User: Which surface of high-potential iron-sulfur protein does this nanobody cover?

Target: MNNSRRTFLITSIGVASTIALSSRQAFADAPKVAESDPTAQALGYKEDATKVDKAKYPKYAAGQDCGNCSFYQGKPTDAYAPCPMFAGKQVASKGWCSAYNKKG

Starting nanobody: EVQLVESGGGVVQPGGSLRLSCAASGFTSNSYYDYWYRQAAGIERELIASIDDDGTTVYVDSVKGRFTISRDNSENTMYLQMNSLRAEDTGLYYCARIRLPTDSGVRATMYWGQGTLVTVSS

Co-folded model of the target and the binder:
Amino acid sequence: MNNSRRTFLITSIGVASTIALSSRQAFADAPKVAESDPTAQALGYKEDATKVDKAKYPKYAAGQDCGNCSFYQGKPTDAYAPCPMFAGKQVASKGWCSAYNKKG
Amino acid sequence: EVQLVESGGGVVQPGGSLRLSCAASGFTSNSYYDYWYRQAAGIERELIASIDDDGTTVYVDSVKGRFTISRDNSENTMYLQMNSLRAEDTGLYYCARIRLPTDSGVRATMYWGQGTLVTVSS
Repeated sequence: MNNSRRTFLITSIGVASTIALSSRQAFADAPKVAESDPTAQALGYKEDATKVDKAKYPKYAAGQDCGNCSFYQGKPTDAYAPCPMFAGKQVASKGWCSAYNKKG
Repeated sequence: EVQLVESGGGVVQPGGSLRLSCAASGFTSNSYYDYWYRQAAGIERELIASIDDDGTTVYVDSVKGRFTISRDNSENTMYLQMNSLRAEDTGLYYCARIRLPTDSGVRATMYWGQGTLVTVSS
């Protein structure tokens, strides 16, 4: 079986399709993290930090959110910005996850 | 110069096991979060396991109970033990490391390996 060929074709087709769409797409609008995403559920991510289950996440404290997290790749005034915890998908500035690390 | 290098990928039958290694070099005395991601064809790269700076681990449900992330700080190496492999586990596996900043105003930086291919086929 030509597993290597199928693997290469699938990878190439996926990359080519993404790049070919209107030429401006790749860097403007990374997808937003959905709270249903497996990574989001594993890390307890909420788009609204006030909805965090404090019993499950005792680390959470009022005032913590992605906007003041050292992983947040945007300005605090941006509503969403990329986060490396989610492979560059966008997190809400007012969100929170269990990997929160206060920006000094 | 920071570098992460994965190894241990290969072809395995369903139900089989593989152990991935990720050798880290060039990192200095900061705290780290370490990760394994995988990317199947046509799908965005997804986190599958993480280990934080104090050793706490997190797994996505699809691998929980089958995969184990670990880290040997004395060898600067992290591992992913993959058991009970399924066809859906086929993909490129990337290790990643986030260096936590020690000073105010400094962003966390994410470093990626180049990936190691795991193929689960009958």

Reply: The modelled site takes in a helical patch of the target, with P38, T39, A42 and L43, and loops carrying K59, S70 to G74, P84, M85, A87, A99 to N101, K103 and G104. Every structure and outcome here is a prediction, and none rests on a binding measurement. Numbering is sequential along each chain and follows no antibody scheme. Each design is compared with the parent, the best one so far.

User: What does Y33->H/G105->S do to the starting nanobody?

Reply: Binder Y33 is in CDR1 and G105 in CDR3. Their contacts are unknown because the start cannot be placed reliably on the target. The design scores about level with the parent and is set aside. Its placement is also uncertain, leaving no contacts to interpret.

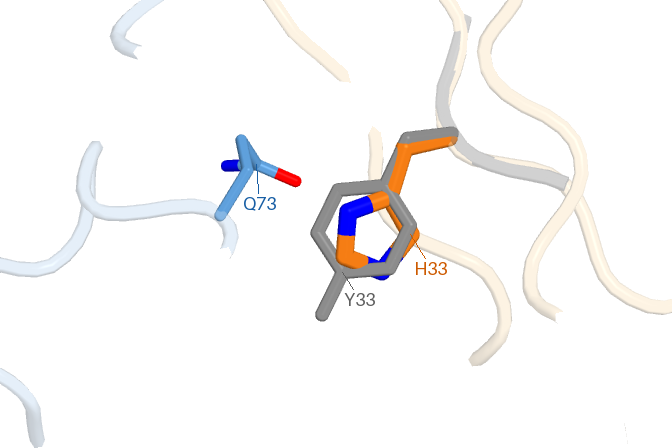
Y33->H near target Q73, with the old binder laid onto the new pose, the old side chain gray, the new one orange and the target residue blue. These views use one predicted model apiece and draw its polar contacts as dashes; a bond that most other predictions lack is treated as absent in the text.

User: And Y33->R/S104->P?

Reply: Binder S104 is in CDR3 and, like Y33, has no contacts that can be assigned. The pair is expected to help, and this design becomes the parent. The nanobody now has a defined pose: R33 hydrogen bonds to the backbone of target A99, and P104 grazes target G104. Arginine may supply an anchor while proline stiffens the loop, but this comparison cannot divide the credit.

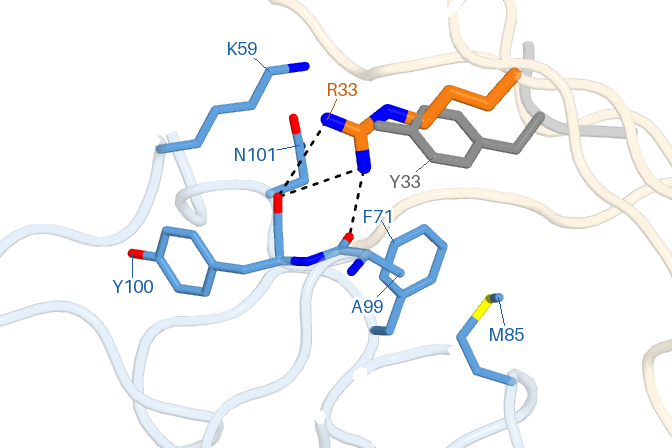
Y33->R with target K59, F71, M85 and A99 to N101.

User: What about D52->E in CDR2?

Reply: Binder D52 forms a salt bridge with target K59. The mutation is computed to be roughly neutral, so the parent stays. E52 finds no lasting partner, while binder V60 gains contact with target P38. The salt bridge may be worth little, or the new packing may offset its loss.

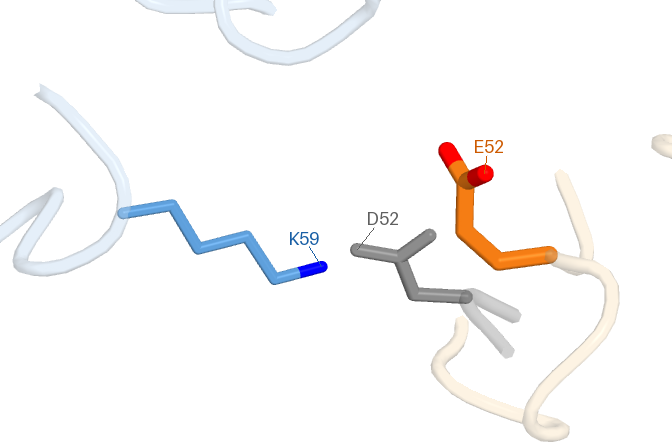
D52->E with target K59.

User: How does I98->A in CDR3 fare?

Reply: Binder I98 rests against target F71. The design scores far above the parent and replaces it. A98 still touches that ring, and now binder L100 reaches it too, while binder M110 meets target M85. The branched isoleucine probably holds its neighbors away from this hydrophobic patch, whereas alanine lets them settle onto it.

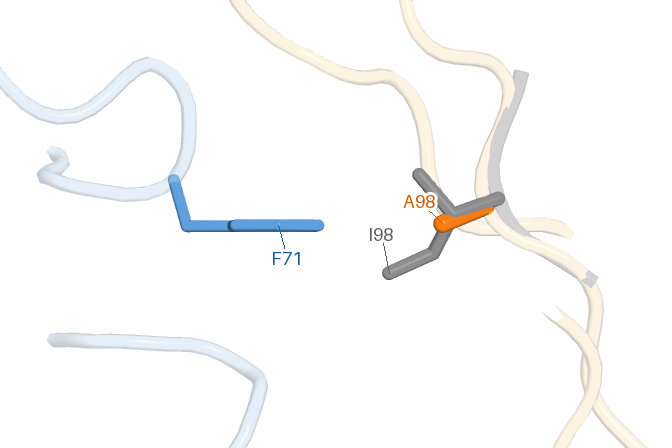
I98->A with target F71, the old binder laid onto the new pose.

User: What happens with R33->M?

Reply: Binder R33 donates a hydrogen bond to the backbone of target A99. The mutation is expected to hurt, so arginine stays. M33 has no steady contact, and binder R107 loses its bond to the backbone of target G74, although binder P101 gains contact with target S70. Methionine is long but its side chain cannot donate a hydrogen bond, which likely explains the cost.

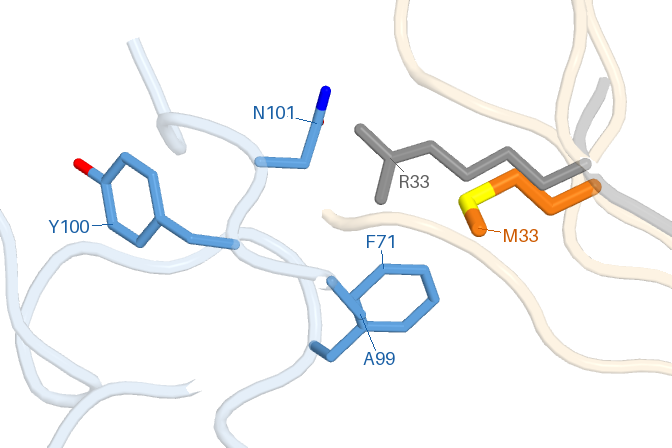
R33->M with target F71, A99, Y100 and N101.

User: And D103->R in CDR3?

Reply: Binder D103 has no persistent contact with the target. The change is computed to be favorable and is carried forward. R103 only brushes target K103, a like charge, so its own contact does not explain the gain. Elsewhere, binder P101 meets target S70 and binder M110 meets target F71, while binder L47 leaves target L43. The benefit may come from how CDR3 sits.

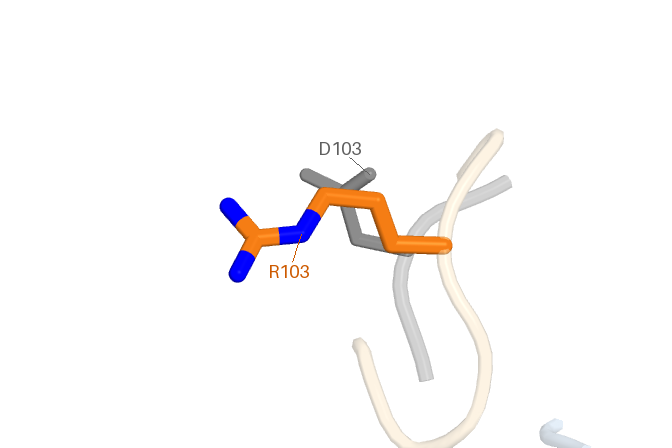
D103->R, with no target residue close enough to be drawn.

User: What does D52->E do in this parent?

Reply: Here binder D52 has no stable partner on the target. The design scores about the same as the parent, which is kept. E52 lightly touches target S98 and A99. In both backgrounds, the length of this acidic side chain seems to matter little.

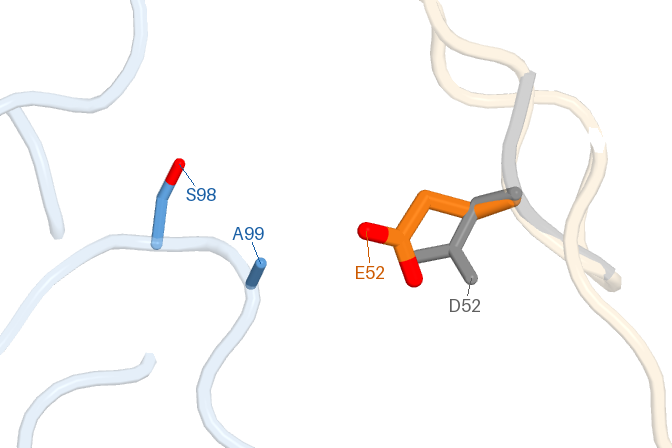
D52->E with target S98 and A99.

User: And R33->M in this parent?

Reply: Binder R33 still bonds to the backbone of target A99, and it lies near the like charge of target K59. The design scores far below the parent. M33 holds no contact, binder M110 leaves target F71, and binder L47 regains target L43. The hydrogen bond from binder Y37 moves from the backbone of target P84 to that of M85. Arginine's anchoring apparently outweighs any repulsion from the lysine.

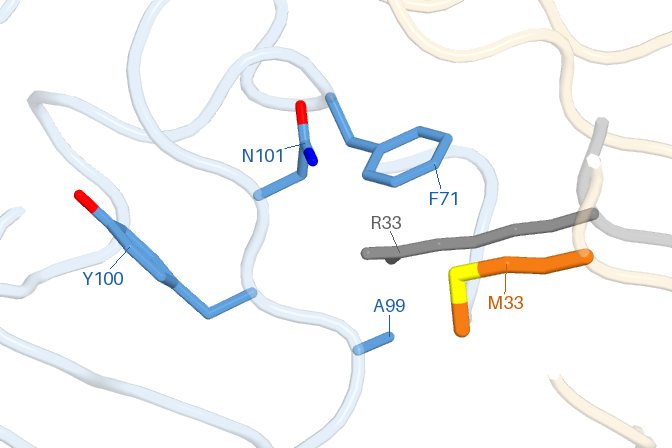
R33->M with target F71 and A99 to N101.

User: How about L100->Y in CDR3?

Reply: Binder L100 lies against target F71 and N101. The mutation is computed to be strongly unfavorable. Tyrosine keeps both contacts, but binder R107 loses its bond to target G74 and binder M110 comes off target F71. Binder framework residues Y37, E44 and L47 gain contacts with target M85, K89 and L43, respectively. The larger ring may tip the nanobody toward its framework at the expense of CDR3.

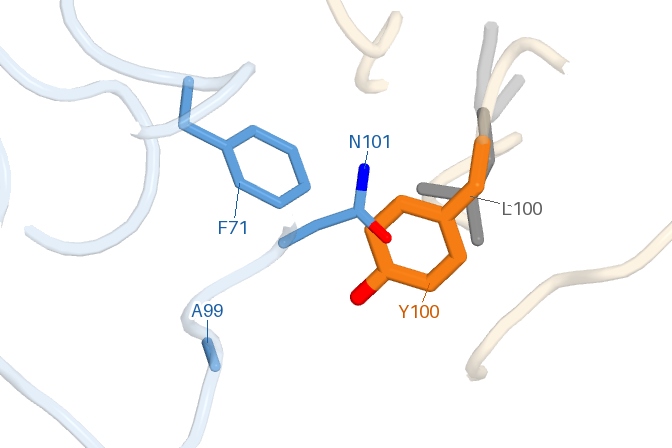
L100->Y with target F71, A99 and N101.

User: What comes of V58->L/R103->G?

Reply: Binder V58, in CDR2, sits against target A42 and L43, while binder R103 skims target K103. Together the mutations are expected to hurt a great deal. L58 keeps the same helix contacts and G103 grazes target G104. Binder V60 loses target P38 as binder L47 gains target L43. Leucine could crowd the helix, or glycine could loosen CDR3, but neither is tested alone.

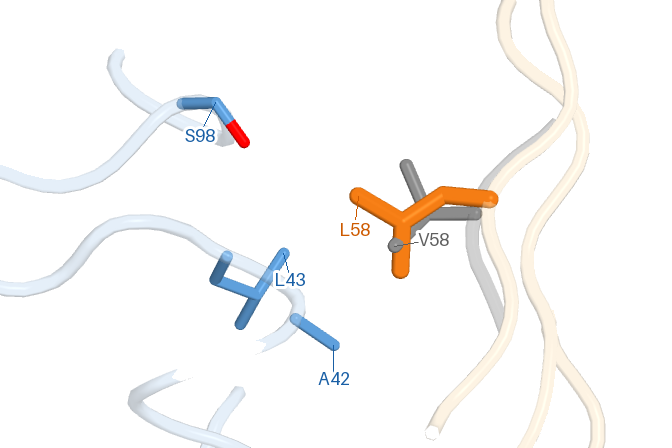
V58->L with target A42, L43 and S98.

User: And V106->Y in CDR3?

Reply: Binder V106 makes only glancing contact with target S70 and K103. The mutation is expected to make little difference, and valine stays. Tyrosine touches the same residues just as lightly, suggesting a position with room for bulk but little to gain from it.

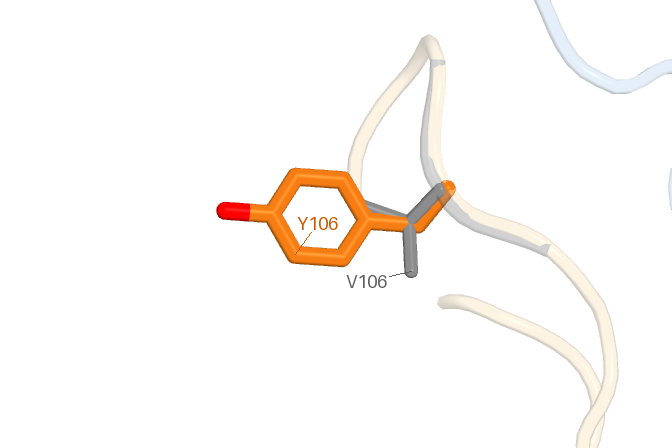
V106->Y, with no target residue near enough to be drawn.

User: What about A108->T, also in CDR3?

Reply: Binder A108 nestles against target S70 and F71, and its backbone hydrogen bonds to that of S70. The design scores on a par with the parent and is not adopted. T108 keeps these contacts and adds a hydrogen bond to target S70. That bond may only repay the cost of taking a hydroxyl out of water.

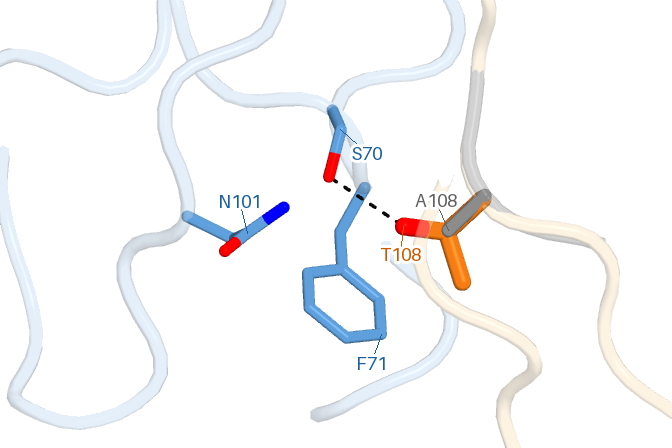
A108->T with target S70, F71 and N101.

User: How does G105->V compare?

Reply: Binder G105 shares a backbone-to-backbone hydrogen bond with target K103. The design scores below the parent. V105 keeps the bond, so the contacts do not explain the drop. Valine may strain a turn that glycine adopts easily. The earlier serine says little, since it comes with another mutation and an uncertain pose.

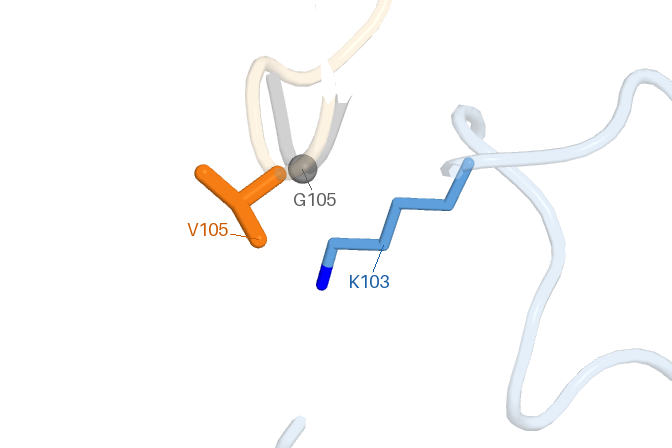
G105->V with target K103.

User: What does A108->G do?

Reply: Binder A108 has its backbone bond to target S70 and its packing against S70 and F71. This mutation is computed to be highly unfavorable. G108 keeps the bond but loses the packing, and binder M110 also leaves target F71. Binder Y37 gains a bond to the backbone of target M85, and binder L47 meets target L43. Since threonine is tolerated, the position probably needs at least a small side chain to fill the space and steady the loop.

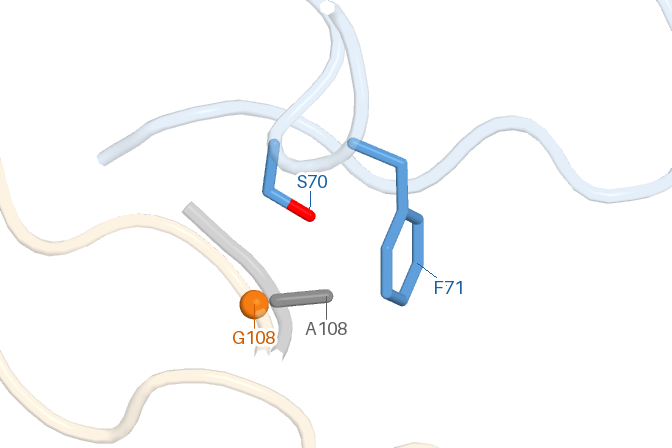
A108->G with target S70 and F71, the old binder laid onto the new pose.

User: And L100->F?

Reply: Binder L100 contacts target F71 and N101. Phenylalanine is expected to hurt, though less than tyrosine. F100 retains both partners and binder R33 gains a hydrogen bond to target N101, but binder P101 loses target S70. A flat, rigid ring seems to fit here less well than leucine, and tyrosine's hydroxyl may add to the mismatch.

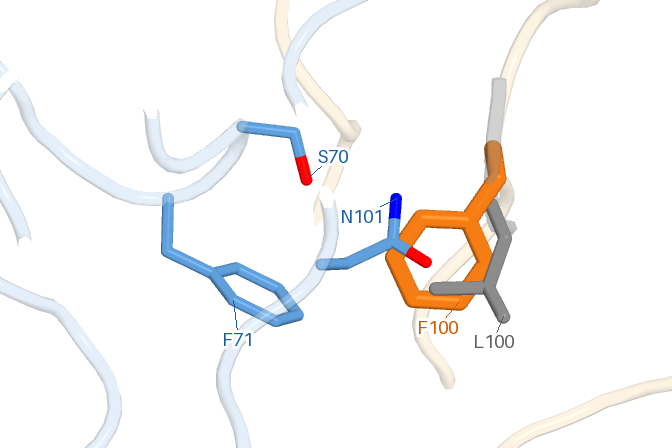
L100->F with target S70, F71 and N101, the old binder laid onto the new pose.

User: What about Y35->F in CDR1?

Reply: Binder Y35 leans on target M85. The change is computed to be unfavorable. F35 keeps that contact, while binder M110 loses target F71 and binder L47 gains target L43. The tyrosine hydroxyl has no modelled bond to the target, so it may act indirectly by positioning its neighbors.

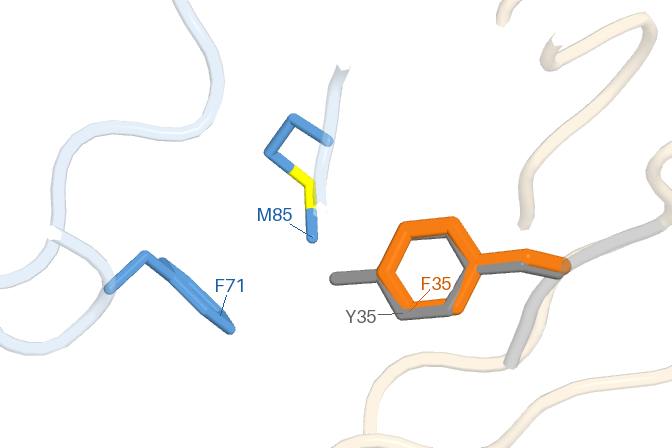
Y35->F with target F71 and M85.

User: Which design ranks highest overall?

Reply: The one carrying Y33->R/I98->A/D103->R/S104->P. It scores far above the start, and its interface is predicted with confidence.

Its sequence: EVQLVESGGGVVQPGGSLRLSCAASGFTSNSYRDYWYRQAAGIERELIASIDDDGTTVYVDSVKGRFTISRDNSENTMYLQMNSLRAEDTGLYYCARARLPTRPGVRATMYWGQGTLVTVSS

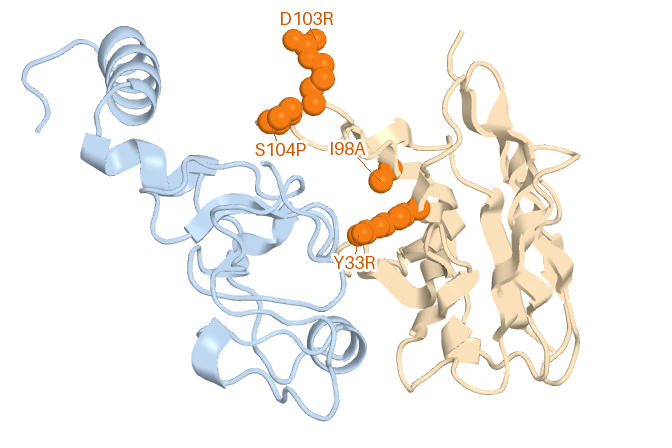
The whole final complex, with the target pale blue, the binder pale orange and the side chains that differ from the start as orange spheres.

User: So what does this target want from a binder?

Reply: The predictions favor a close hydrophobic fit around target F71 and M85. Binder A98, L100, A108 and M110 gather on F71, while binder Y35 and M110 cover M85. Size matters: alanine is preferred to isoleucine at binder position 98, leucine to either aromatic at 100, and alanine or threonine to glycine at 108.

Around that patch, they favor hydrogen bonds to the target's backbone. Binder R33 reaches target A99, the best supported case, since methionine scores lower in both backgrounds. Binder Y37 bonds to target P84, binder R107 to target Y72 and G74, and the backbones of binder G105 and A108 pair with target K103 and S70. Aliphatic binder residues L47, V58 and V60 cover the target helix, though none is tested alone. Arginine is preferred to aspartate at binder position 103, probably for an indirect reason, and the mutations tried at 52 and 106 change little.

The predictions argue against enlarging binder positions 98 and 100, removing the donor at 33, the hydroxyl at 35 or the side chain at 108, and placing valine at 105.